User: The target is a YybH family protein from Endozoicomonas, possibly just one domain of it: MMLINEIFPAVESASRAWRMAFNSGDLIGFSAFYEKNAVLHISPFGSYSGVDEIKAFWQSLIDQDLKVLEYFGIQMTRVAGDQIILRGSWTMNKASGLIHKELWALQDNGYVLMREAELEAVV
The starting design is a 76-residue minibinder: MKIDLENFDDVYALLDYAQEYMRNPEISPEEKEEFKKKFKKHFRENFPDEKGVYIEYDSEDGPGYFEFDDDDEDEQ
Where do they meet?

Model: The binder's first strand pairs with the target's backbone at I74, M76 and R78, and its first helix lies against the target's G73, Q75 and R87. The target's F8 sits beside the paired strands. All structures and outcomes here are computed, not measured in an assay.

User: In the binder's helix, Q19 hydrogen-bonds to the target's G73 and Q75. In its first strand, E56 bonds to the target's backbone at G73 and I74. How do Q19A and E56R together affect recognition?

Model: Predicted recognition suffers, and no reliable bound arrangement emerges. Losing side-chain hydrogen bonds around the target's G73 may be responsible, but neither swap can be blamed alone.

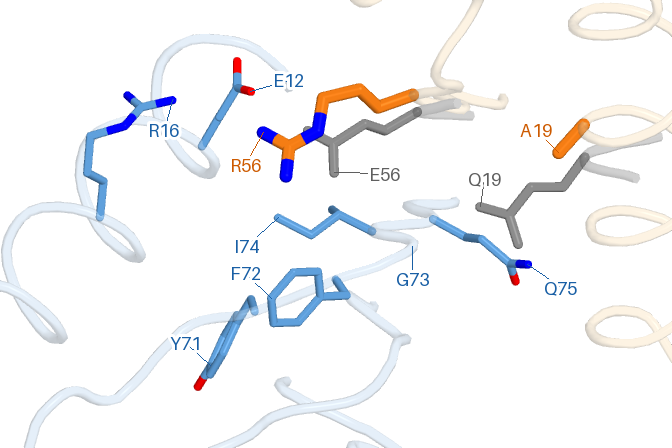
Q19A and E56R near the target's G73, I74 and Q75, with old side chains gray, new ones orange and target residues blue. Each close-up shows one of several predicted models, with close polar atoms joined by dashes; some don't hold up in repeat predictions, and the text doesn't count them.

User: D69, in the binder's second strand, forms a salt bridge with the target's R78. How does D69N look for binding?

Model: Promising: predicted binding improves, making this candidate the best design so far. N69 hydrogen-bonds to the target's R78 and packs against its F8. A neutral amide probably tolerates that aromatic neighbour better than a charge does.

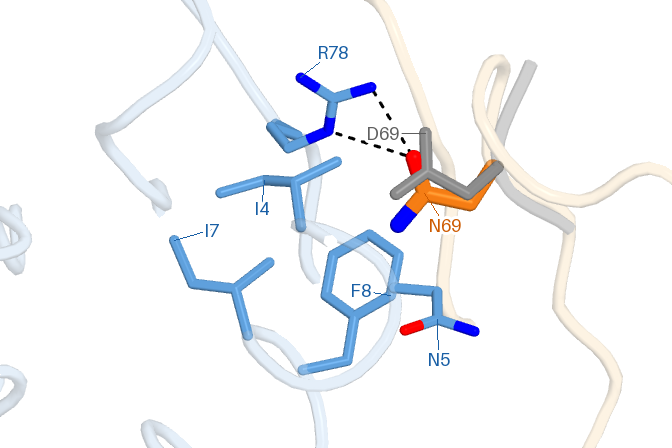
D69N beside the target's F8 and R78.

User: The binder's helical Y12 rests on the target's R87, and its strand residue Y54 on the target's F8, I74 and M76. Is Y12D with Y54L worth pursuing?

Model: No, it is predicted to bind worse. D12 gains a salt bridge with the target's R87, while L54 no longer reaches its I74. The lost packing may matter, though the two effects can't be separated.

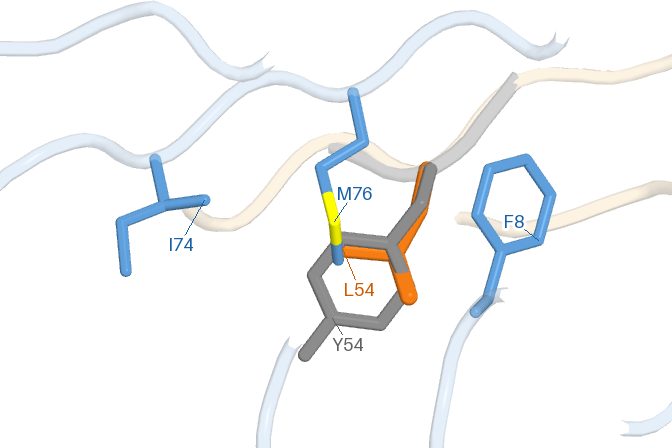
Y54L with the target's F8, I74 and M76.

User: The binder's N69 touches the target's F8 and R78, and its loop residue D70 grazes that arginine. Are N69E and D70M likely to make it stickier?

Model: No, likely less sticky. E69 forms a salt bridge with the target's R78 but leaves its F8, and M70 finds no lasting contact. That fits a preference for the amide at 69, although D70M could contribute.

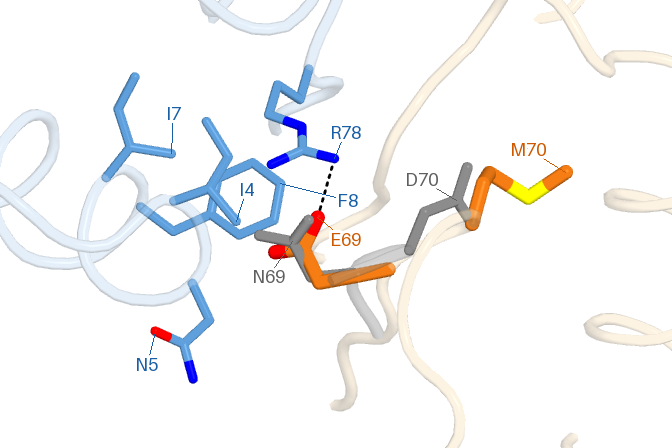
N69E and D70M near the target's F8 and R78.

User: K51, in the binder's first strand, packs against the target's R78 and bonds to it through the backbone. What does K51P do to recognition?

Model: Recognition suffers in the prediction. P51 keeps the packing but loses the hydrogen bonds, and new contacts elsewhere with the target's T77 and I85 don't compensate. Proline has no backbone NH to donate, which may matter in this particular design.

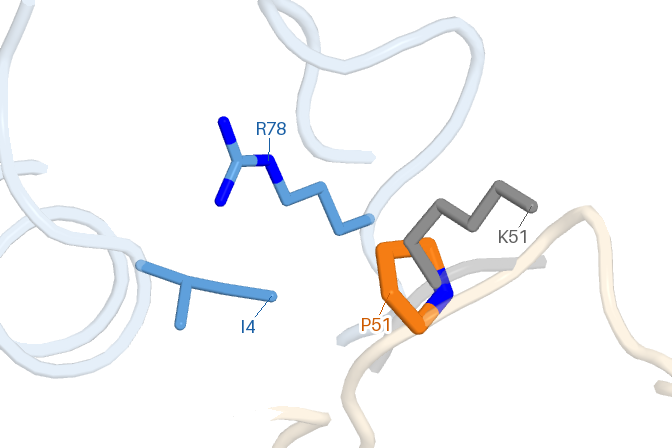
K51P near the target's I4 and R78.

User: Next door, the binder's G52 pairs with the backbone of the target's R78. How does G52E look?

Model: Very poor; predicted binding deteriorates sharply. E52 gains a salt bridge with the target's R78 and packs on its F8, but the binder's K51 loses its hold on that arginine. A side chain here probably crowds out neighbouring interactions.

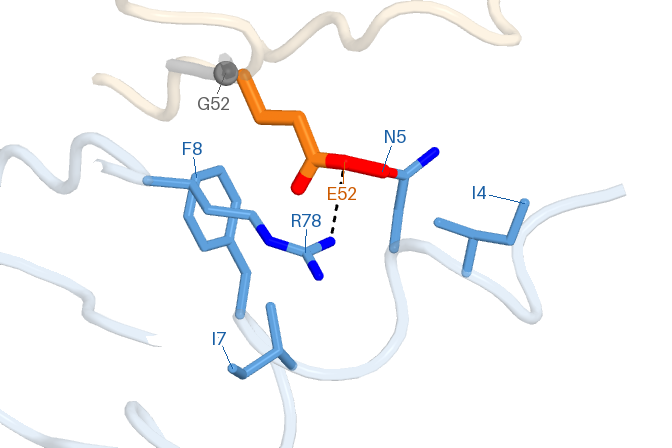
G52E with the target's F8 and R78.

User: Back at the binder's N69, which contacts the target's F8 and R78, is N69F worth pursuing?

Model: No, its expected binding is worse. The ring packs against the target's I4, N5 and F8, but cannot hydrogen-bond to its R78, and the binder's K51 also loses a bond there. Extra packing seems a poor substitute.

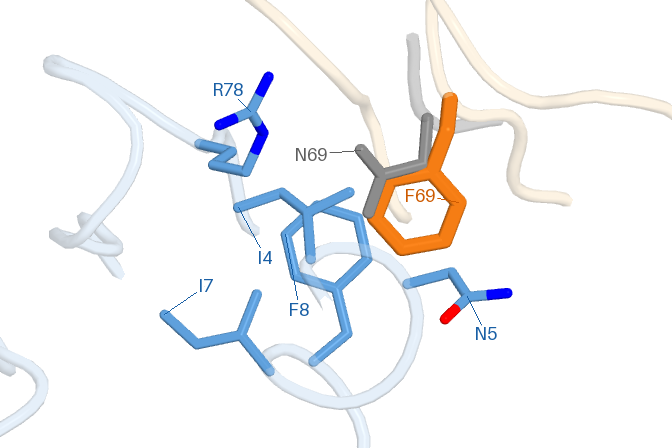
N69F among the target's I4, N5, F8 and R78.

User: The binder's helical L15 packs on the target's Q75. Would L15G, with N69S at the F8 and R78 contact, make it stickier?

Model: No, likely less sticky. G15 only brushes the target's Q75, and S69 its I4, while contacts shift elsewhere. Serine may be too short to replace asparagine, and glycine can destabilise a helix; either could be responsible.

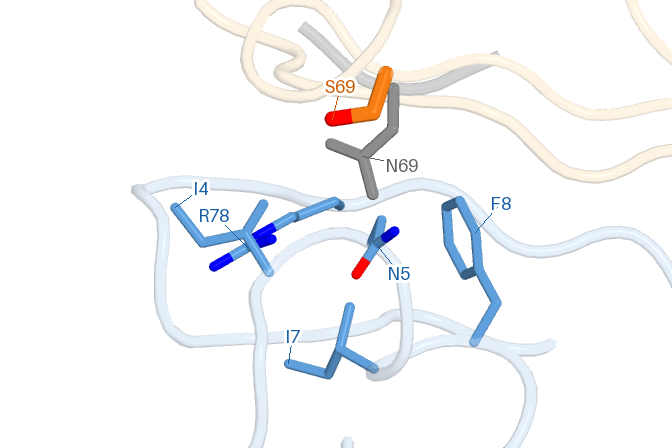
N69S near the target's I4, F8 and R78.

User: E50, in a binder loop, skims the target's T77, R78 and V79. How does E50F affect recognition?

Model: Predicted recognition improves, and this candidate, carrying D69N and E50F, becomes the best design so far. F50 packs on the target's T77 and V79, whose methyl groups plausibly suit a nonpolar ring better than a carboxylate.

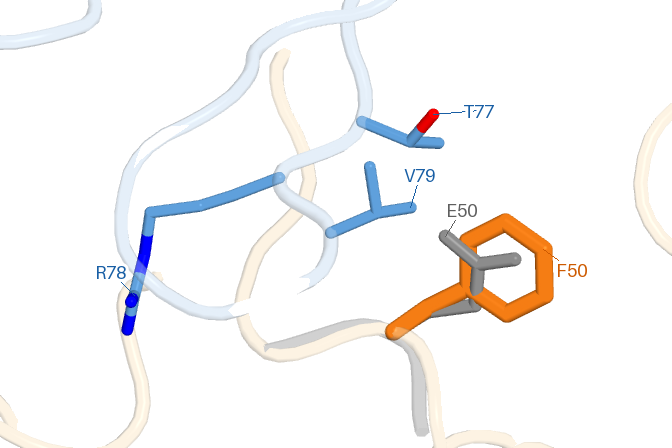
E50F beside the target's T77, R78 and V79.

User: The binder's D49, in the same loop, lightly touches the target's R78, V79 and A80. How does D49A look?

Model: Unremarkable, with predicted binding about the same, so D49 stays. Alanine makes the same faint contacts, suggesting the acid contributes little.

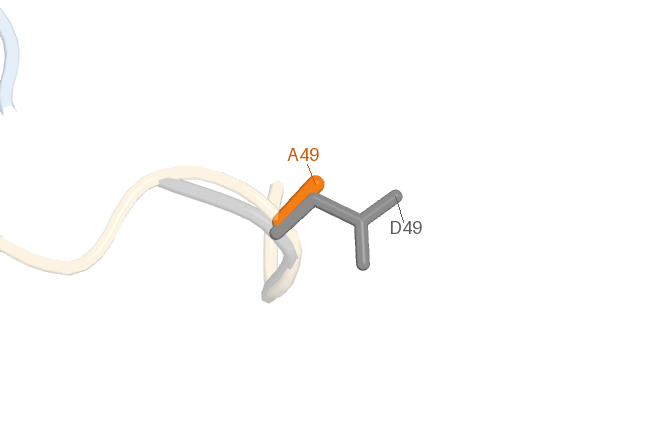
D49A, with no target residue close enough to draw.

User: The binder's L15 now packs on the target's Q75 and T77. Is L15H worth pursuing?

Model: No, it is predicted to bind worse. H15 keeps the target's T77 but loses its Q75, and hydrogen bonding shifts along the binder's strand at K51 and G52. The rigid, polar ring may fit awkwardly.

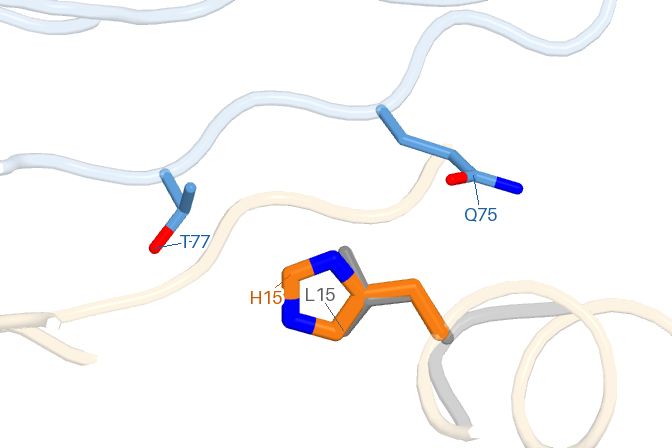
L15H with the target's Q75 and T77.

User: Is L15A, at that same contact with the target's Q75 and T77, likely to make the binder stickier?

Model: No, likely unchanged, and L15 stays. Alanine scarcely reaches the target's Q75, so leucine's packing seems dispensable. Histidine's trouble is therefore more probably poor fit than lost contact.

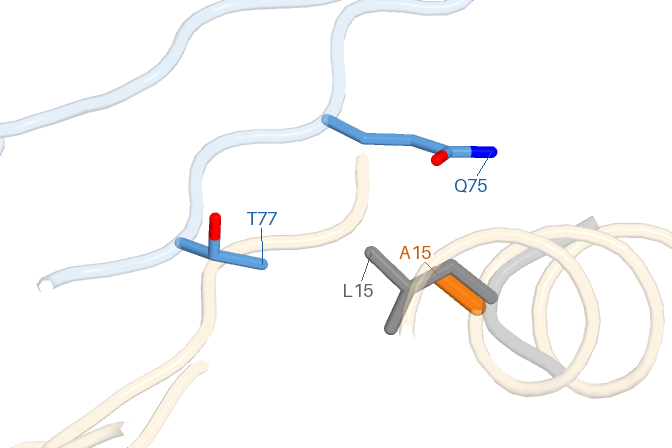
L15A with the target's Q75 and T77.

User: What happens to recognition with L15I, facing the target's Q75 and T77, plus G52D, where the binder pairs with the target's R78?

Model: Predicted recognition suffers badly. I15 retains only the target's Q75. D52 contacts the target's F8 and forms a salt bridge with its R78, but the binder's N69 loses both partners and K51 loses a bond. The resemblance to G52E suggests crowding, though L15I may contribute.

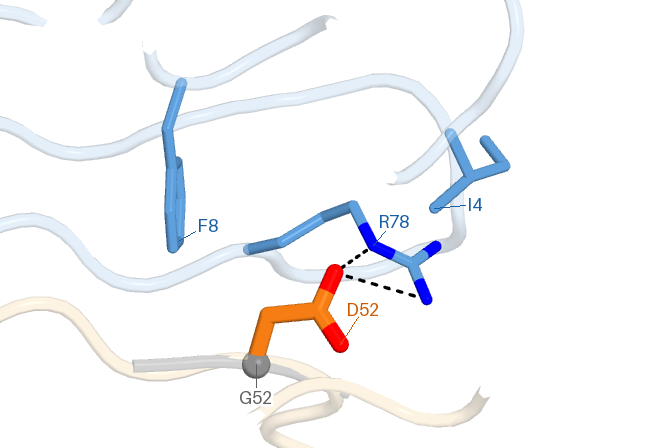
G52D near the target's I4, F8 and R78.

User: The binder's Y54 packs on the target's F8, I74 and M76, and its E67, in the second strand, grazes that F8. How does Y54M with E67G look?

Model: Promising: predicted binding improves, and both swaps join the best design so far. M54 keeps the target's F8 and M76, including the backbone pairing, while G67 makes no stable contact. Flexible methionine may fit better, or removing the nearby acid may help. L54 has the same partners in a weaker candidate, so contacts alone don't explain the gain.

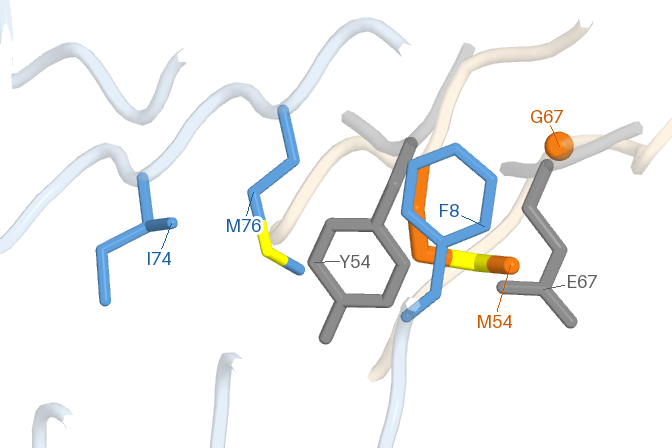
Y54M and E67G near the target's F8, I74 and M76.

User: The binder's loop residue D72 just reaches the target's N5. Is D72L worth pursuing?

Model: Not for binding; the prediction is essentially unchanged, so D72 stays. Leucine packs on the target's N5, but covering a polar residue at the margin probably offers little.

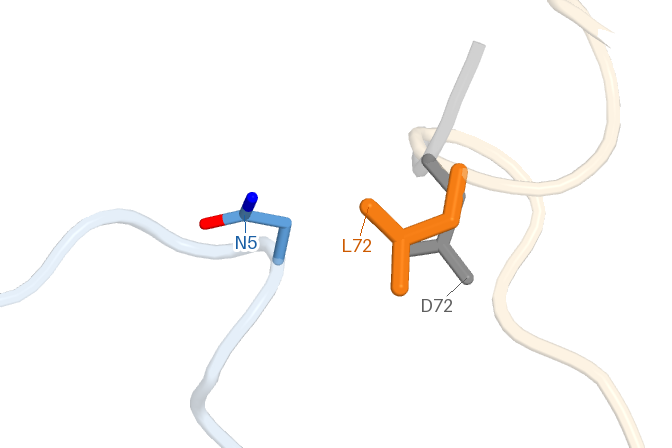
D72L beside the target's N5.

User: The binder's E56 bonds to the target's backbone at G73 and I74. Is E56Q likely to make it stickier?

Model: No, likely unchanged, so E56 stays. Glutamine keeps the same bonds and packing, suggesting that reach and hydrogen bonding matter more than negative charge.

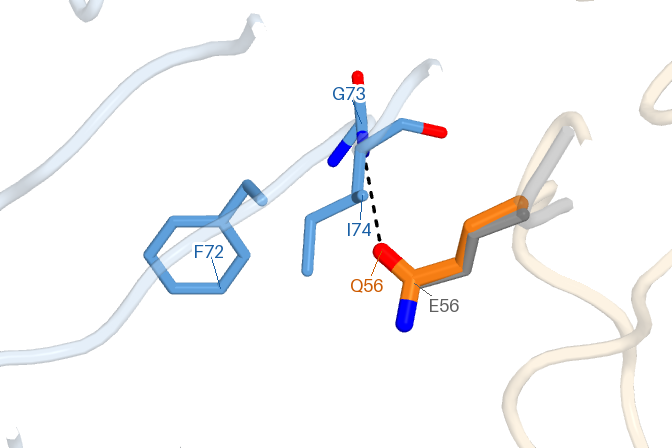
E56Q with the target's F72, G73 and I74.

User: The binder's Y12 leans on the target's R87. How does Y12Q affect recognition?

Model: Predicted recognition looks essentially the same, and Y12 stays. Glutamine also packs on that arginine, so an aromatic ring seems unnecessary.

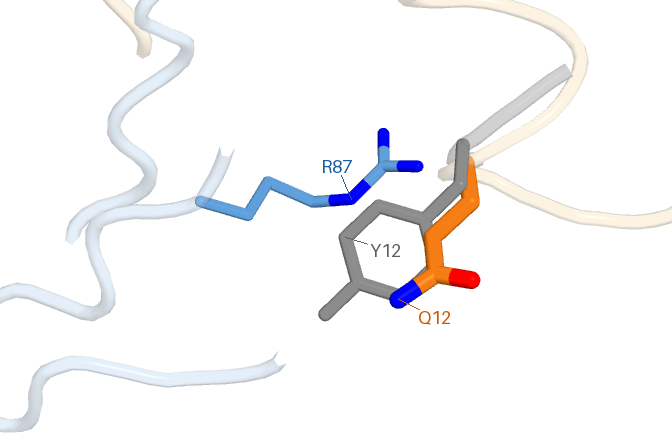
Y12Q beside the target's R87.

User: The binder's K51 still packs on and bonds to the target's R78. How does K51P look in the current design?

Model: Unremarkable this time, with predicted binding about level; K51 stays. Proline again loses the hydrogen bonds and keeps the packing. Perhaps the swaps adopted since make those bonds less important, though the contacts don't establish that.

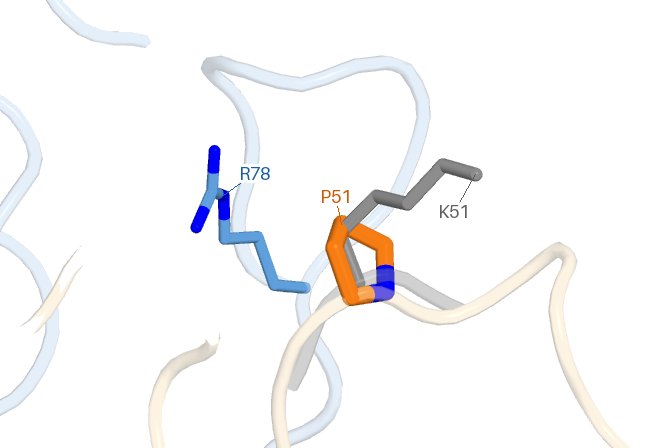
K51P beside the target's R78.

User: The binder's own F8, in a loop, has no consistent target contact. Is F8Y worth pursuing?

Model: Not for binding; no real change is predicted, so it isn't kept. Tyrosine stays clear too, and a new contact between the binder's V53 and the target's T77 brings no evident benefit.

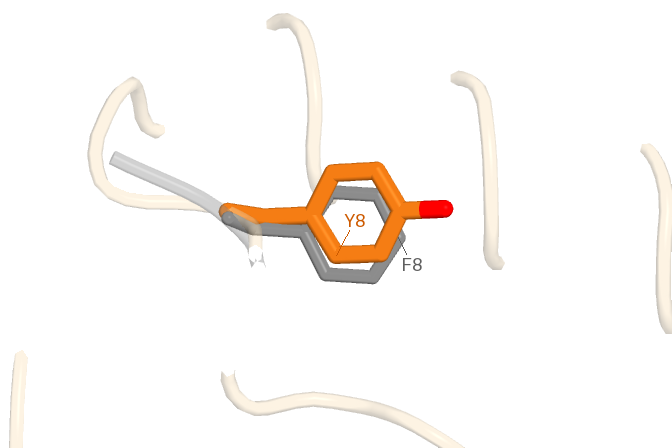
The binder's F8Y, with no target residue close enough to draw.

User: Which design comes out best overall?

Model: The one carrying E50F, Y54M, E67G and D69N, which has a confidently modelled interface and far better predicted binding than the start: MKIDLENFDDVYALLDYAQEYMRNPEISPEEKEEFKKKFKKHFRENFPDFKGVMIEYDSEDGPGYFGFNDDDEDEQ

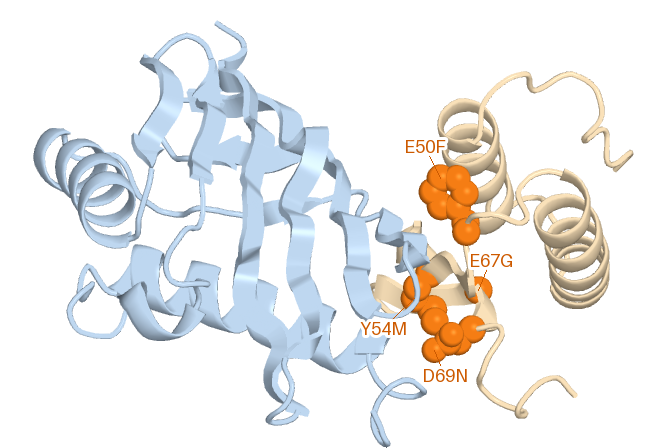
The final complex, with the target pale blue, the binder pale orange and the changed side chains as orange spheres.

User: What does this target want from a binder?

Model: The predictions favor a strand paired with the target's I74, M76 and R78, with glycine at binder position 52. They favor nonpolar packing from the binder's F50 onto the target's T77 and V79, and from M54, judged only alongside G67, onto its F8 and M76. Asparagine does best at binder position 69, touching the target's F8 and hydrogen-bonding to its R78.

Near the target's G73 to Q75, they favor keeping the binder's hydrogen-bonding D16, Q19 and either glutamate or glutamine at 56. In the final model, the binder's Y65 also packs on the target's E12 and M76, and its D71 forms a salt bridge with the target's R78, though neither is varied here.

They disfavor acids at binder position 52, histidine at 15 and phenylalanine at 69, and proline at 51 is at best neutral. Above all, a salt bridge to the target's R78 seems a poor trade when it displaces the surrounding packing and hydrogen bonds.